A binder for this site on a halobacterial CTP/GMP synthase operon protein faces a mixed surface. Hydrophobic side chains, which favor burial, lie beside acidic ones, which are costly to strip of water. All structures and binding effects described here come from calculation rather than experiment.

Target sequence: MQVIVAGADESEIADPIDAEGHDVTAIDVADGTSLADAGIENTDVYLLTEMAQATSIAVAKDHNPDVRVVVYAEGSLPEFATRQADLVIDPALLDPEAVAEELA

Starting minibinder, 85 residues: SNESPEEKAKRILKAKKIELAEKISELLGPKDIKALFSKPLKEMSLEELKENFKIQAKKSEEEGDKEIAERFKELIKIIEELIAN

Every change is made in the binder, and each variant is compared with the baseline, the best design up to that point.

The first variant, A21→Y, replaces a helix 1 alanine that rests against target L93 and L94. Predicted binding is weaker, and the complex cannot be modelled with confidence. The aromatic ring probably needs more room than the two leucines leave.

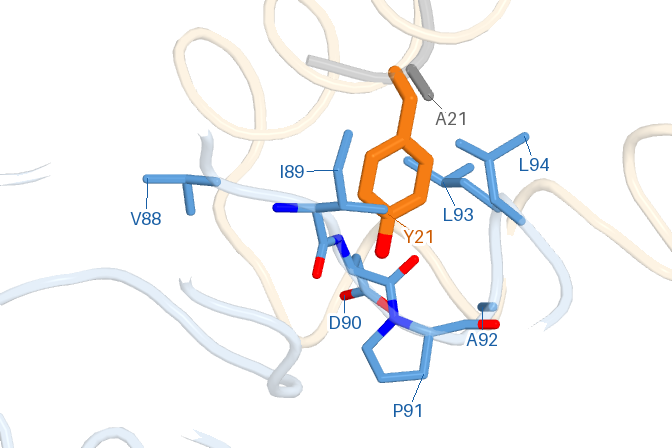
A21→Y overlaid on the baseline pose near target V88 to L94, with the old side chain gray, the new one orange and target residues blue. Each close-up shows one of several predicted models, with close polar atoms joined by dashes; the description keeps to bonds found in a majority of the models.

I18→G removes a helix 1 side chain that contacts target L94 and E102. The predicted effect is negative, and no reliable pose emerges. Glycine offers no side chain for packing and tends to loosen helices, either of which could account for the loss.

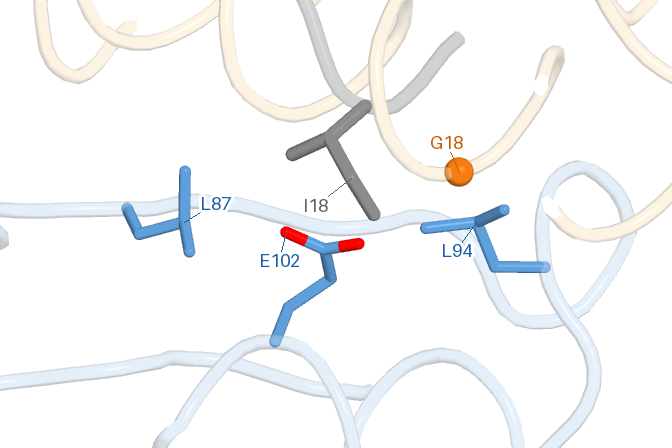
I18→G with target L87, L94 and E102.

E22→V and I24→W together alter helix 1 residues that touch target L87 and L93, respectively. The pair is inferior by the score, and its placement on the target is uncertain. Tryptophan may crowd L93, but the effects of the two changes cannot be separated.

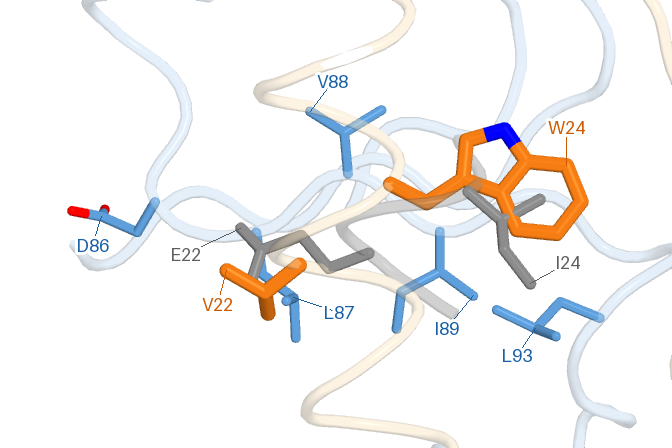
E22→V and I24→W with target D86 to I89 and L93.

L41→Q puts an amide in place of a loop leucine that lies against target L93. Predicted binding is about the same, so the starting design remains the baseline. Q41 makes no lasting contact, and the binder shifts: A21 leaves target L93 and L94, and E22 leaves target L87. Binder K17 now meets both L93 and L94 and hydrogen-bonds to the L93 backbone, which may offset the losses.

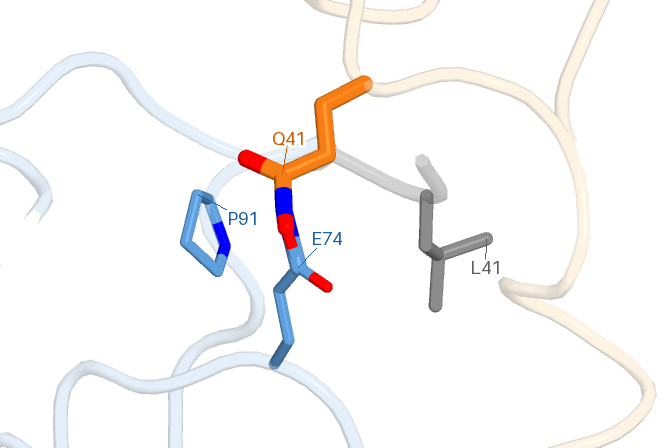
L41→Q near target E74 and P91, with the baseline binder overlaid on the new pose.

In helix 1, S25→W replaces a serine that hydrogen-bonds to the backbone of target D90. This is predicted to weaken binding, and it yields no dependable pose. The likely cause is the exchange of a compact hydroxyl for a ring too large to sit near the target's main chain.

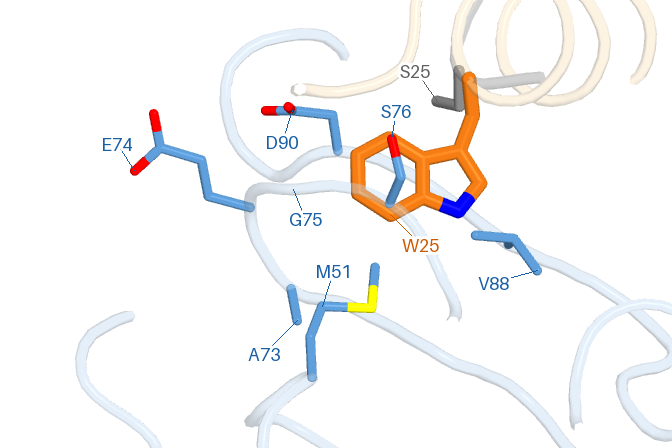
S25→W overlaid on the baseline pose, with target A73 to S76, V88 and D90.

K42→R alters a loop residue that forms a salt bridge with target D95. Predicted binding is stronger, and the variant becomes the baseline. R42 keeps the bridge, perhaps with better geometry, since its guanidinium group can donate hydrogen bonds to both carboxylate oxygens.

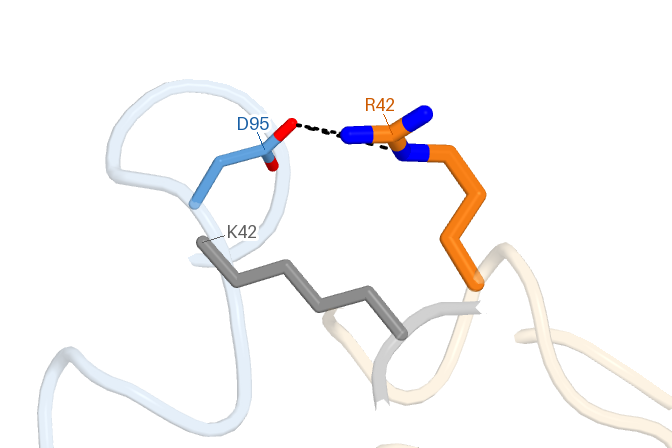
K42→R beside target D95, with the earlier binder overlaid on the new pose.

The next variant combines E22→A with L41→Y. In the baseline, E22 touches target L87, while L41 contacts target L93 and shares a backbone hydrogen bond with it. The combination is superior by the score, and both changes are carried forward. A22 only grazes target L87, V88 and I89, whereas Y41 covers both L93 and L94. Broader packing and the removal of a charge near hydrophobic residues are both plausible contributors.

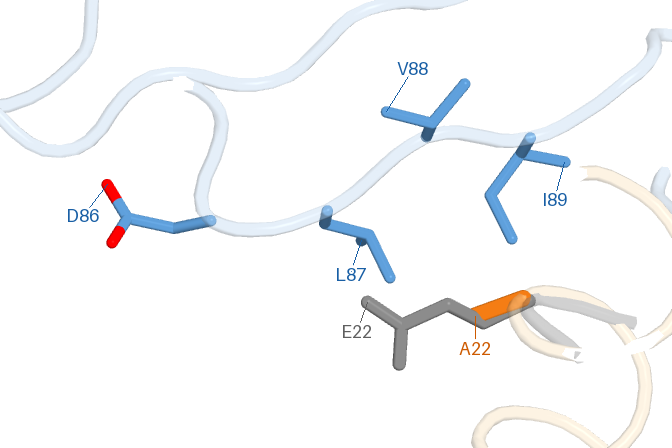
E22→A with target D86, L87, V88 and I89.

R42→I replaces the loop arginine, which in this baseline only brushes target D95. The predicted effect is negative. I42 makes a marginal contact with target L94 instead, apparently a poor substitute for an arginine near the aspartate.

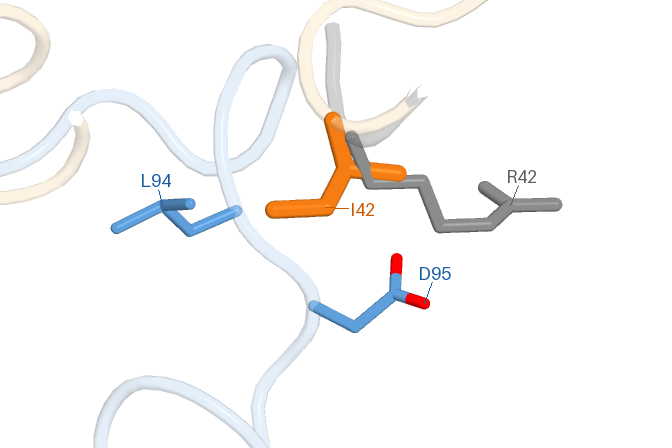
R42→I with target L94 and D95.

R42→K returns the same lightly touching residue to lysine. Predicted binding is far weaker. K42 still skims target D95, while binder P30 loses its contact with target E74. Positive charge alone thus seems insufficient here, although these small differences do not explain the size of the drop.

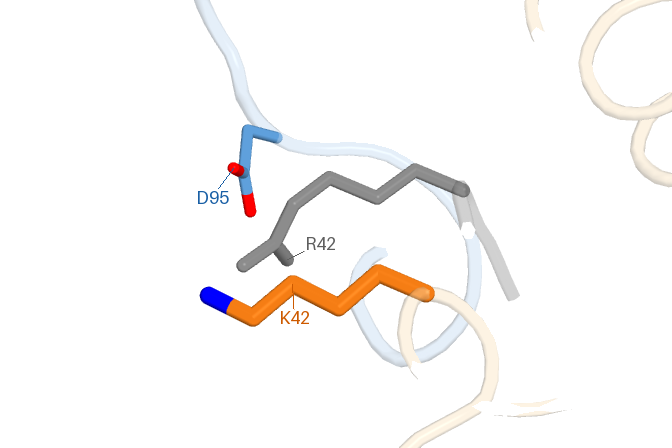
R42→K with target D95.

A21→L enlarges the alanine facing target L93 and L94 while keeping it aliphatic. The variant is far inferior by the score and has no trustworthy pose. Leucine matches its neighbors chemically, so size is the likely obstacle.

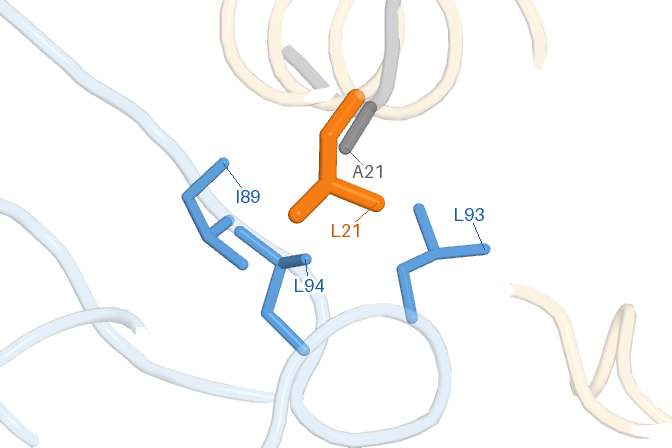
A21→L overlaid on the baseline pose, with target I89, L93 and L94.

K14→I and S25→D are made together in helix 1. K14 forms a salt bridge with target E101, and S25 touches target I89 while bonding to the D90 backbone. The pair is predicted to weaken binding greatly, leaving the bound arrangement unresolved. Isoleucine cannot form the bridge, and aspartate brings a negative charge close to D90, so either or both could be responsible.

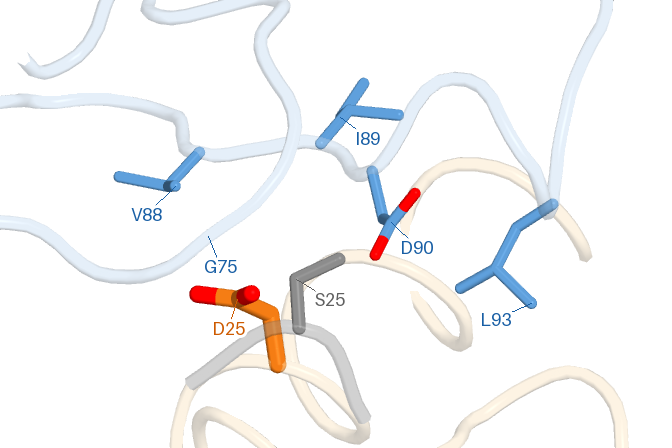
S25→D with target G75, V88, I89, D90 and L93.

E26→L changes a helix 1 glutamate that has no consistent contact with the target. The predicted effect is positive, and L26 joins the baseline. The leucine settles against V88 on a target strand, probably extending the buried hydrophobic surface.

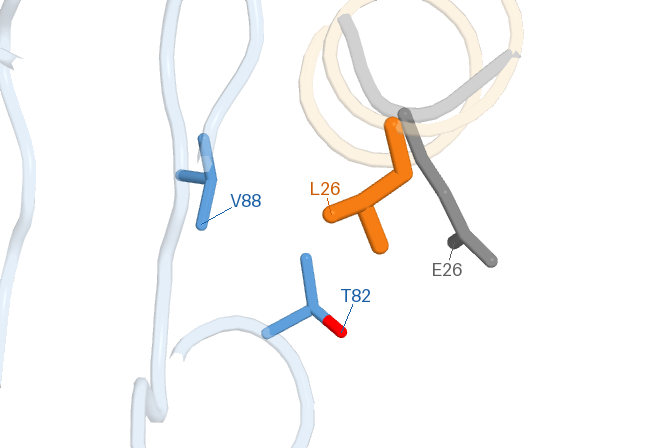
E26→L with target T82 and V88.

I18→V shortens the side chain against target L94 and E102, while L26→H replaces the one against target V88. Together they give weaker predicted binding. V18 retains its partners, but H26 has no stable contact, and binder S25 also loses V88. This points toward the uncovering of V88, though the smaller valine may contribute.

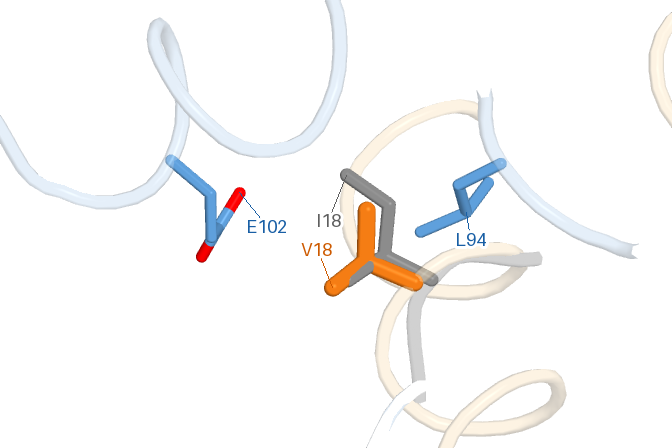
I18→V with target L94 and E102.

A21→K introduces a long, charged side chain where alanine meets target L93 and L94. The predicted effect is strongly negative, and the binder cannot be placed reliably. Lysine probably adds the cost of burying a charge to that of crowding.

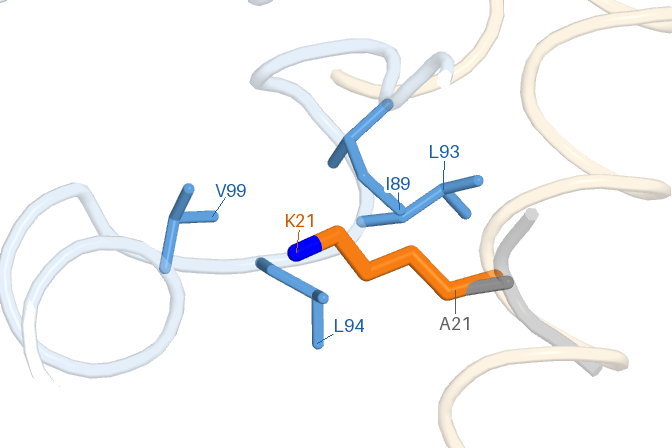
A21→K overlaid on the baseline pose, with target I89, L93, L94 and V99.

F37→L exchanges a loop phenylalanine resting on target L93 for a smaller hydrophobic residue. The change is predicted to strengthen binding and is kept. L37 contacts target A92 as well as L93, although the salt bridge between binder K34 and target E74 disappears. A branched side chain may fit this target loop better than a flat ring does.

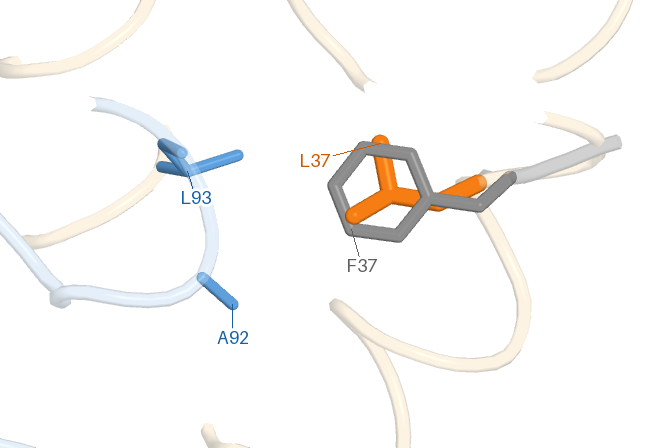
F37→L with target A92 and L93.

In helix 2, K34→T replaces the lysine that now lacks a regular target partner. Predicted binding is much weaker. T34 just reaches target A92, binder L37 loses that residue, and binder P30 slides from target E74 and G75 to S76. Threonine, which is β-branched and less suited to helices, may disturb how this segment sits.

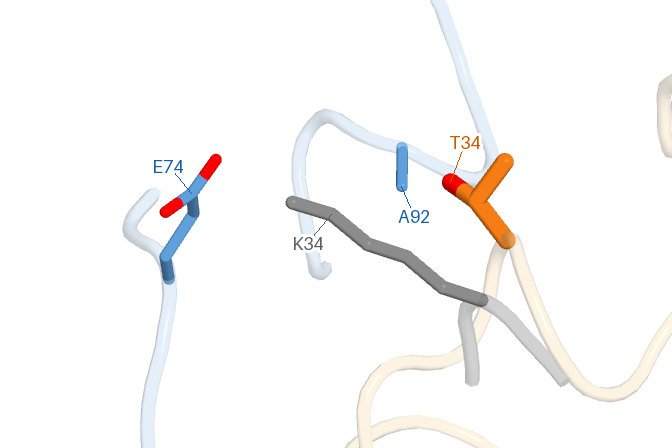
K34→T with target E74 and A92.

A21→R places arginine at the alanine's contact with target L93 and L94. By the score it is far inferior, and no convincing pose results. As with tyrosine, leucine and lysine, excess bulk is the simplest explanation.

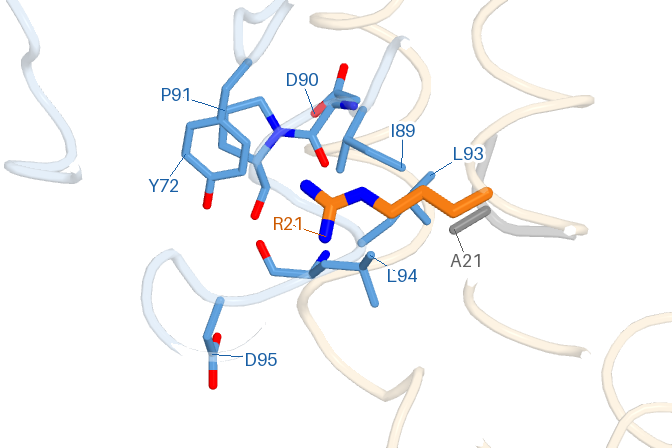
A21→R overlaid on the baseline pose, with target residues including I89, D90, L93, L94 and D95.

The best design overall is the one obtained with F37→L, which also carries E22→A, E26→L, L41→Y and K42→R. Its predicted binding is far stronger than that of the start, and its interface is modelled with confidence.

Final sequence: SNESPEEKAKRILKAKKIELAAKISLLLGPKDIKALLSKPYREMSLEELKENFKIQAKKSEEEGDKEIAERFKELIKIIEELIAN

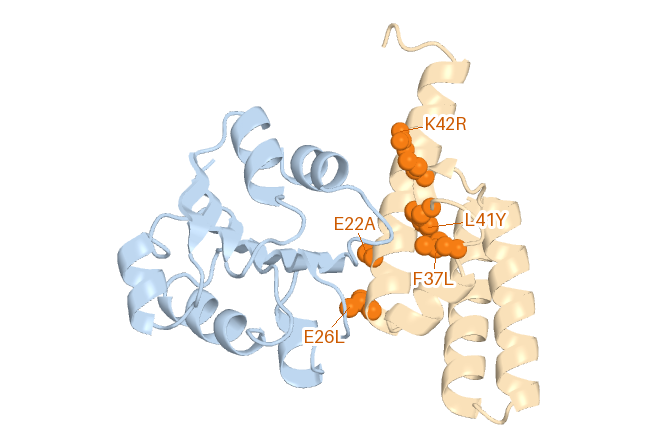
The final complex, with the target pale blue, the binder pale orange and side chains that differ from the start as orange spheres.

The predictions favor a binder that surrounds target L93 and L94 with closely fitted nonpolar side chains, here I18, A21, I24, I33, L37 and Y41. Position 21 appears to need a very small residue, and leucine is preferred to phenylalanine at 37. Y41 is supported only in combination with A22. L26 extends the hydrophobic contact to target V88, and P30 covers target E74 and G75.

Among polar residues, the favored design keeps a small hydrogen-bonding S25 at the target D90 backbone and a basic K14 opposite target E101, although K14 is never changed alone. Arginine is preferred to lysine or isoleucine at 42, and lysine to threonine at 34, despite little direct contact. The predictions argue against bulk at 21 or 25, glycine at 18, and probably polar residues at 26.